Scientist: The surface this 63-residue minibinder covers is a patchwork: helical stretches rich in charge, a loop with a proline in it, and the edge of a strand. It belongs to an ABM domain-containing protein from Chaetoceros, and the sequence we have may be only one domain of it. Whether a mutation strengthens binding, weakens it or leaves it alone is a computed judgement here, and the structures are computed too; nothing is measured.
Target sequence: MFRQALAKQGSRLSSSQKLSRFLSTKADYTCVHVFVSVKPGTEEAFKTASLANARSSALEPGIARFDVIQQIDDPSKFVLVEVYKNDDAPAAHKETEHYNTWRETVADMMAEPRSAIKYKNIFPETAEGWDYDKDKSLE
Starting binder, our first reference: QTEEYFEKFKDDPDNFADYLYWKMKNGIKWTEEDFEVFLKHQDKFSEKGYKVLKEAYEEQKKQ

Modelled complex:
Amino acid sequence: MFRQALAKQGSRLSSSQKLSRFLSTKADYTCVHVFVSVKPGTEEAFKTASLANARSSALEPGIARFDVIQQIDDPSKFVLVEVYKNDDAPAAHKETEHYNTWRETVADMMAEPRSAIKYKNIFPETAEGWDYDKDKSLE
Amino acid sequence: QTEEYFEKFKDDPDNFADYLYWKMKNGIKWTEEDFEVFLKHQDKFSEKGYKVLKEAYEEQKKQ
Repeated sequence: MFRQALAKQGSRLSSSQKLSRFLSTKADYTCVHVFVSVKPGTEEAFKTASLANARSSALEPGIARFDVIQQIDDPSKFVLVEVYKNDDAPAAHKETEHYNTWRETVADMMAEPRSAIKYKNIFPETAEGWDYDKDKSLE
Repeated sequence: QTEEYFEKFKDDPDNFADYLYWKMKNGIKWTEEDFEVFLKHQDKFSEKGYKVLKEAYEEQKKQ
């Protein structure tokens, strides 16, 4: 009852709510592209391991999104799009069981060293534009 | 071929650690230059990561 009433009344914002929403929606994220090339014949095993890691990584409080994408004209090539909410989040990610399981599982699949390039978000400017809807997108 | 990766990553501790790990998993020996850069960046590695990579190098030297 109480929660339903609050949800139904949330369409307009007070001045305090507008300021809080403004401050909470601005994103200052570190976006990392991890470039991967896998050995011939390991593409499906890499996808399987990477999906398991991504599902768990997307639940980390310091991660806004964790996308796994495959190059269309060269299926041996992948990019992990890792978006971190703060400076401590990448280190926290590397301490997780799901990351370390992934790293060990895919180690023999790597045709070359993986590499990462870091970016700052310019667009979207807000957390709402980056963060997964964790109740919907991860299931 | 590995010289290209060394030059690309030598000033980037995270990517360099991945380069060294890749060499280890593929049975590729570290060069003296690889070890020198590894030591240069040792304070940037996790304790576990540093231990794994250092032990791999010491095993290489026995061969």

Colleague: The target's helical part runs from K94 to D108, the loop from M110 to R114, and the strand residues are S115, A116 and K118. The binder lies on them mainly with helices 1 and 2, with W22 on helix 2 reaching across M110, A111, E112 and P113.

Scientist: Round 1 is Y5R. Y5 sits on helix 1, where it hydrogen-bonds to the target's E112 and lies against E112 and P113. What does arginine do there?

Colleague: Predicted affinity falls sharply, so the starting design remains the reference. R5 still covers E112 and P113, and it even forms a salt bridge with E112, so the contacts don't account for the loss. Perhaps a full charge suits this spot less well than a mostly greasy ring.

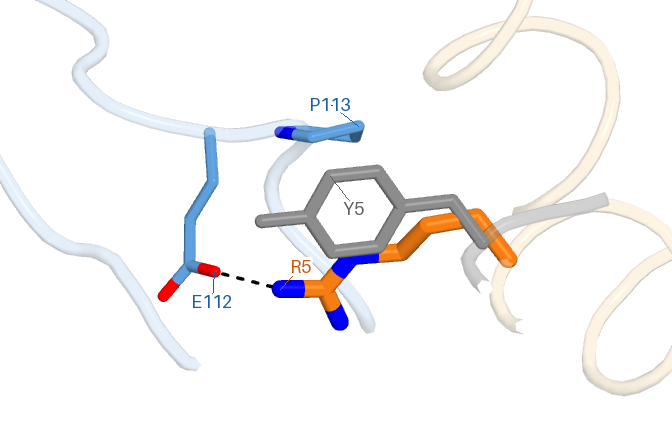
Y5R on the binder, old side chain in gray and new one in orange, beside the target's E112 and P113 in blue. In every panel, a dashed line is a polar contact in that particular model; the discussion ignores those that don't recur across predictions.

Scientist: Round 2 joins D18N/G49S. D18, on helix 2, packs against the target's R114 and forms a salt bridge with it. G49, on helix 4, has no steady contact. How does the pair fare?

Colleague: It is predicted to bind more tightly, and both mutations enter the reference. N18 gives up the salt bridge but hydrogen-bonds to R114 and still packs there, while S49 gains a hydrogen bond to the target's R103. Nearby, the backbone of E47 now bonds to the target's E95, and K48 rests on N100. The added polar contacts probably help, but the two mutations came together, so neither can claim the gain.

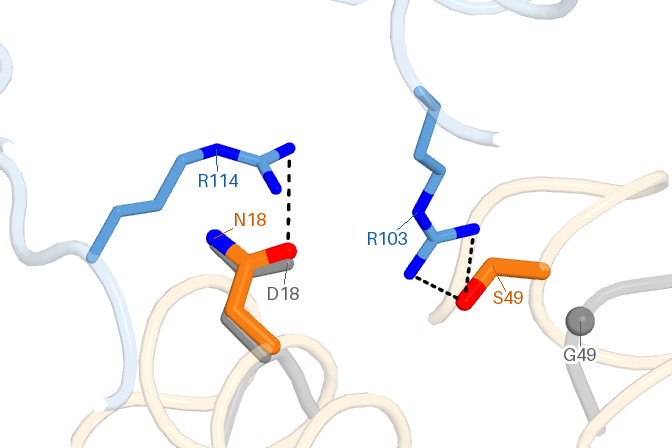
D18N and G49S on the binder, with the target's R103 and R114.

Scientist: Round 3 is Y21K/K48N. Y21, on helix 2, packs against the target's R103 and A107; K48, on helix 4, packs on N100. What changes?

Colleague: The pair is predicted to be badly damaging, and the reference stands. K21 finds no steady partner, and N48 makes only slight contact with N100. Other contacts go as well, including D14's salt bridge with the target's K94 and N18's hydrogen bond to R114. A likely contributor is the swap of an aromatic ring for a positive charge beside the target's arginine, though K48N may share the blame.

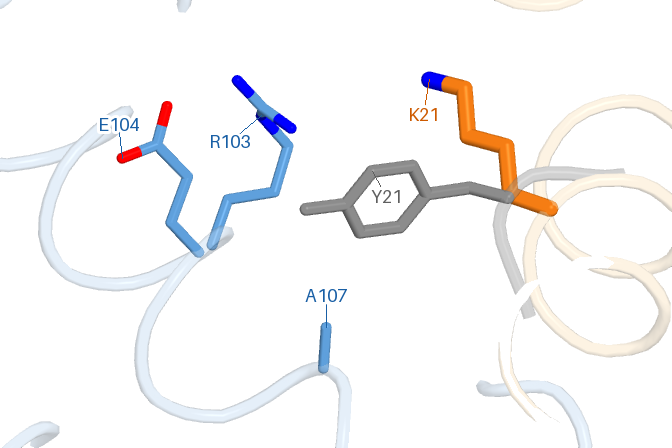
Y21K on the binder, with the target's R103, E104 and A107.

Scientist: Round 4 is N26Q alone. N26 is on helix 2 and hydrogen-bonds to the target's K39. Does one extra carbon matter?

Colleague: Hardly: it is predicted to be tolerated, with no real change in affinity, and the reference keeps N26. Q26 only grazes K39, A107 and M110, and the hydrogen bond is gone. The bond to K39 was probably worth little, since losing it costs nothing visible.

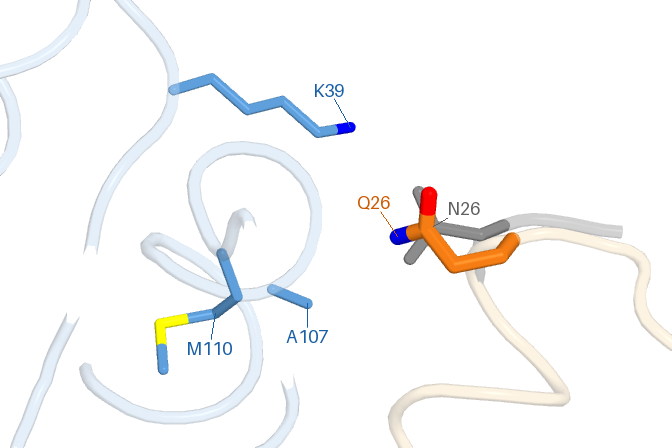
N26Q on the binder, with the target's K39, A107 and M110.

Scientist: Round 5 takes three at once, Y5E/K8E/W22Y. Y5 bonds to the target's E112 and covers E112 and P113; K8, also on helix 1, makes only faint contact with S115. W22 covers M110 through P113 and hydrogen-bonds to the backbone of M110. Where does that leave the prediction?

Colleague: Predicted affinity is far lower, and none of the three is kept. The model doesn't settle on a trustworthy placement for this variant, so there are no new contacts to read. A negative charge at position 5 would sit near the target's own E112, and that may hurt, but the shrunken W22 or the changed K8 could matter as much.

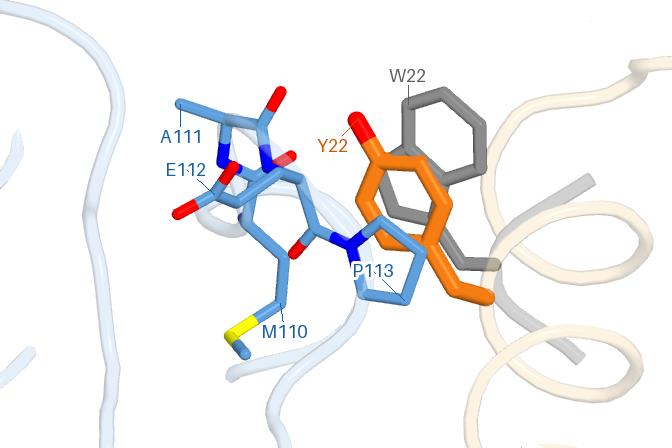
W22Y laid onto the earlier design's pose, with the target's M110, A111, E112 and P113.

Scientist: Round 6 is A17D/N26Q/Q60N. A17, on helix 2, only brushes the target's R103; N26 has its hydrogen bond to K39; Q60, on helix 4, touches nothing steadily. What do the three do together?

Colleague: The combination is predicted to be advantageous, and all three are carried forward. D17 forms a salt bridge with R103, Q26 this time keeps the bond to K39, and N60 still has no steady contact. N26Q made no difference by itself against this same reference, so the new pairing of opposite charges at position 17 is the likeliest source, though no variant tests A17D alone.

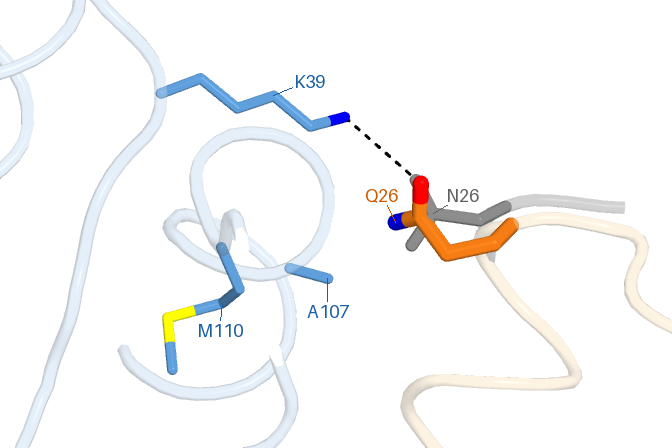
N26Q on the binder, with the target's K39, A107 and M110.

Scientist: Round 7 returns to helix 1 with Y5Q. In the current reference's model, Y5 packs on the target's P113, R114 and S115 and hydrogen-bonds to the backbone of R114. What does glutamine make of the position?

Colleague: Predicted affinity holds steady, and the reference keeps Y5. Q5 touches only P113, so several contacts disappear without a visible penalty. An uncharged polar side chain seems acceptable here, which suggests that the ring is not essential.

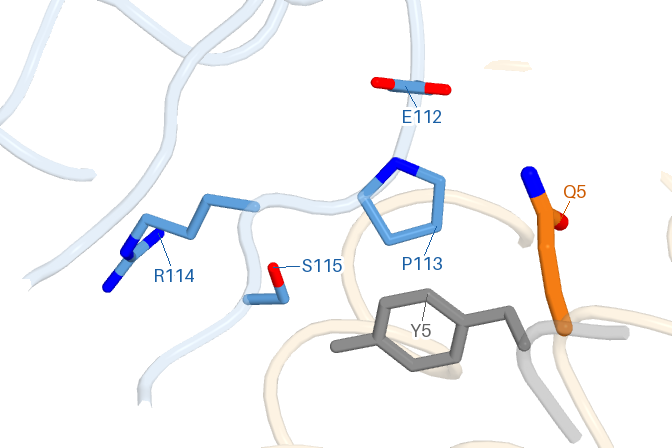
Y5Q on the binder, with the target's E112, P113, R114 and S115.

Scientist: Round 8 is Y5L/K48P. Y5 has the contacts just described, and K48 on helix 4 packs against the target's N100. How is this pair judged?

Colleague: It is predicted to be tolerated, neither better nor worse, and the reference is unchanged. L5 keeps P113 but loses R114 and S115, while P48 still lies on N100. Leucine's greasy surface probably suits the proline well enough, though the pairing could hide small opposing effects.

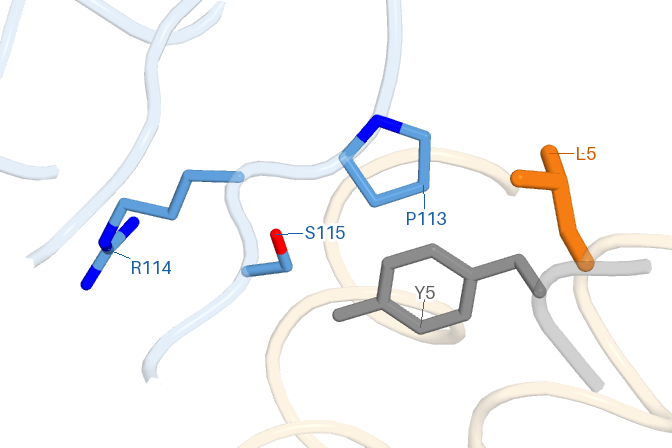
Y5L on the binder, with the target's P113, R114 and S115.

Scientist: Round 9 is N18Y. N18 now hydrogen-bonds to both R103 and R114 of the target and packs on R114. Can tyrosine take over?

Colleague: It is predicted to bind much more weakly, and N18 stays. The model gives no reliable placement, so Y18's contacts can't be described. The likely problem is size: a bulky ring replaces a compact polar side chain between two arginines.

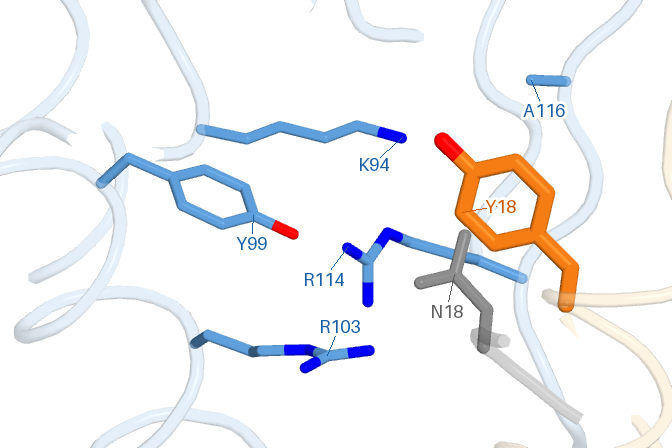
N18Y laid onto the earlier design's pose, with the target's K94, Y99, R103, R114 and A116.

Scientist: Round 10 is D17E/K25L, both on helix 2. D17 has its salt bridge with the target's R103; K25 forms one with E104 and packs on A107. What follows?

Colleague: Predicted affinity drops a long way, and the reference keeps D17 and K25. E17 retains the salt bridge with R103, and L25 still packs on A107 but can't pair with E104. Y21 also loses its contact with A107. The missing charge pair may contribute, but these contacts don't clearly explain so large a fall, or say which mutation causes it.

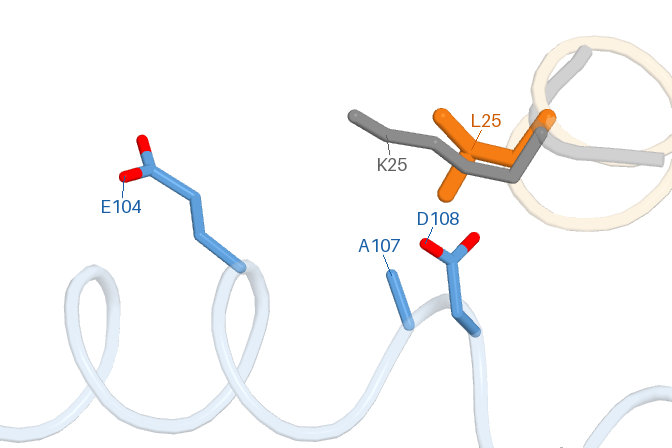
K25L on the binder, with the target's E104, A107 and D108.

Scientist: Round 11 is E55K, on helix 4. E55 has no steady contact with the target. Does reversing its charge register at all?

Colleague: It does: predicted affinity rises, and K55 joins the reference. The new lysine makes no steady contact either, so the interface offers no explanation. An effect of charge at longer range is possible, but nothing here shows it.

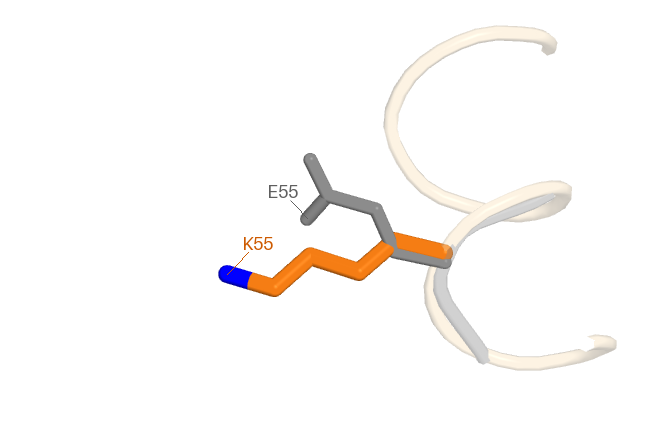
E55K on the binder, with no target residue close enough to be drawn.

Scientist: Round 12 is Y50R, also on helix 4, where Y50 touches nothing steadily. What does the prediction say?

Colleague: Affinity is predicted to stay level, and Y50 remains in the reference. R50 has no steady contact, just like the tyrosine, which fits a position outside the interface.

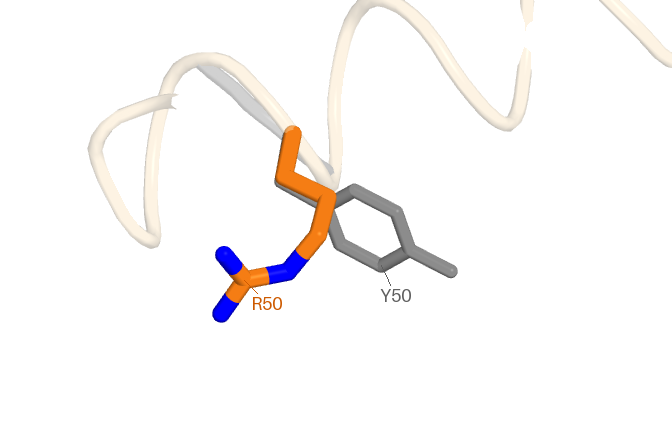
Y50R on the binder, with no target residue close enough to be drawn.

Scientist: Round 13 is F9S/K25F. F9, on helix 1, packs on the target's P113 and S115; K25 packs on A107. What happens when one ring goes and another arrives?

Colleague: The pair is predicted to be tolerated, and the reference doesn't change. S9 has no steady contact, while F25 packs on A107. Losing the lysine at 25 is therefore not enough, by itself, to explain round 10. One mutation may be making up for the other, so neither should be called harmless alone.

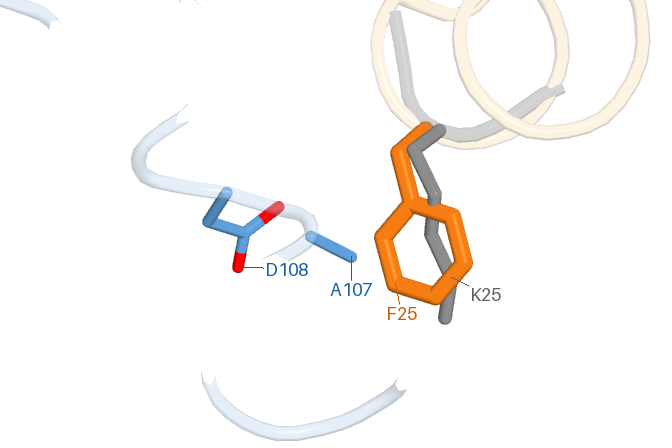
K25F on the binder, with the target's A107 and D108.

Scientist: Round 14 is Y19H. Y19 is on helix 2 and packs on the target's P113. Is histidine a fair substitute?

Colleague: No, it is predicted to be severely damaging, and Y19 stays. H19 still rests on P113, but Y5 loses its hold on E112 and F9 its contact with P113. Histidine is smaller than tyrosine, and it may fill the space by the proline less fully.

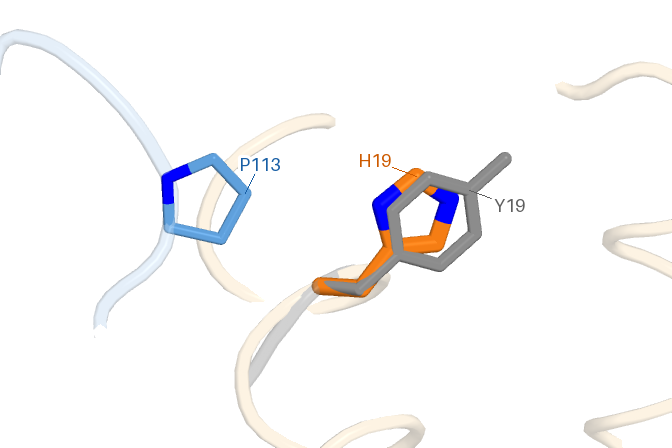
Y19H on the binder, with the target's P113.

Scientist: Round 15 tries the same position with Y19V. The tyrosine's partner is again P113. What does a small greasy side chain do?

Colleague: Predicted affinity again falls heavily, and the reference holds. V19 packs on P113, and there are gains elsewhere: Y5 reaches S115 and the backbone of R114, and D17's backbone bonds to R103. Y5 still loses E112, and F9 loses P113. Valine is smaller too, so lost bulk fits both results.

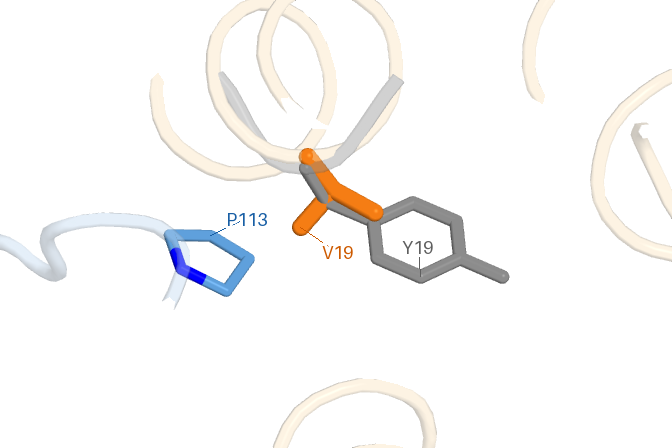
Y19V on the binder, with the target's P113.

Scientist: Round 16 is K8R/E47K. K8 barely meets the target's S115. E47, on helix 4, bonds to E95 through its backbone, with its own negative charge close to that of E95. Does the prediction move?

Colleague: It stays where it was, and neither mutation is adopted. K47 keeps the backbone bond and now packs on E95, and R8 only skims I117. Y5 and F9 trade some contacts for others. Removing the like charges looks sensible, yet it brings no visible gain in this pair.

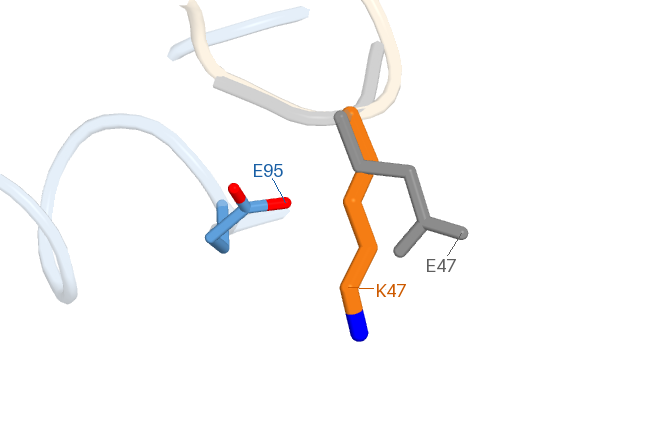
E47K on the binder, with the target's E95.

Scientist: So which design is the overall best?

Colleague: The reference as it stood after round 11, carrying A17D, D18N, N26Q, G49S, E55K and Q60N. Its predicted affinity is much higher than the starting design's.
Final binder: QTEEYFEKFKDDPDNFDNYLYWKMKQGIKWTEEDFEVFLKHQDKFSEKSYKVLKKAYEENKKQ

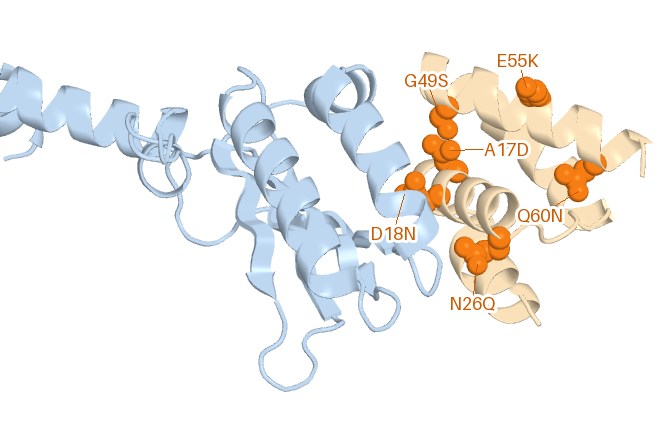
The whole final complex, target in pale blue and binder in pale orange, with the side chains that differ from the start as orange spheres.

Scientist: What does this target want from a binder, then?

Colleague: Helix 2 carries most of the interface. The predictions favor a full-sized tyrosine at 19 against P113, since both smaller replacements fail. They favor a compact polar residue at 18, where asparagine meets R103 and R114 and tyrosine fails. An acidic residue at 17 can pair with R103, though its benefit was only seen in company. Keeping the aromatic Y21 and the broad W22 is prudent, although their replacements were tested only alongside other mutations.

Scientist: And the rest?

Colleague: Position 5 accepts glutamine, and apparently leucine, but arginine is predicted to be harmful, and glutamate appears only in a failed trio; an uncharged side chain is the safer choice. Position 25 is unsettled, because leucine and phenylalanine fared differently in different pairs. On helix 4, S49 can bond to R103, but its share of the gain is unknown. D14 and N15 also make contacts, with K94 and K118 and with S115 and A116, but neither was varied. Above all, avoid shrinking Y19 or crowding position 18, and don't assume that a surviving contact means preserved affinity: R5, H19 and V19 all keep contacts and are still predicted to bind far more weakly.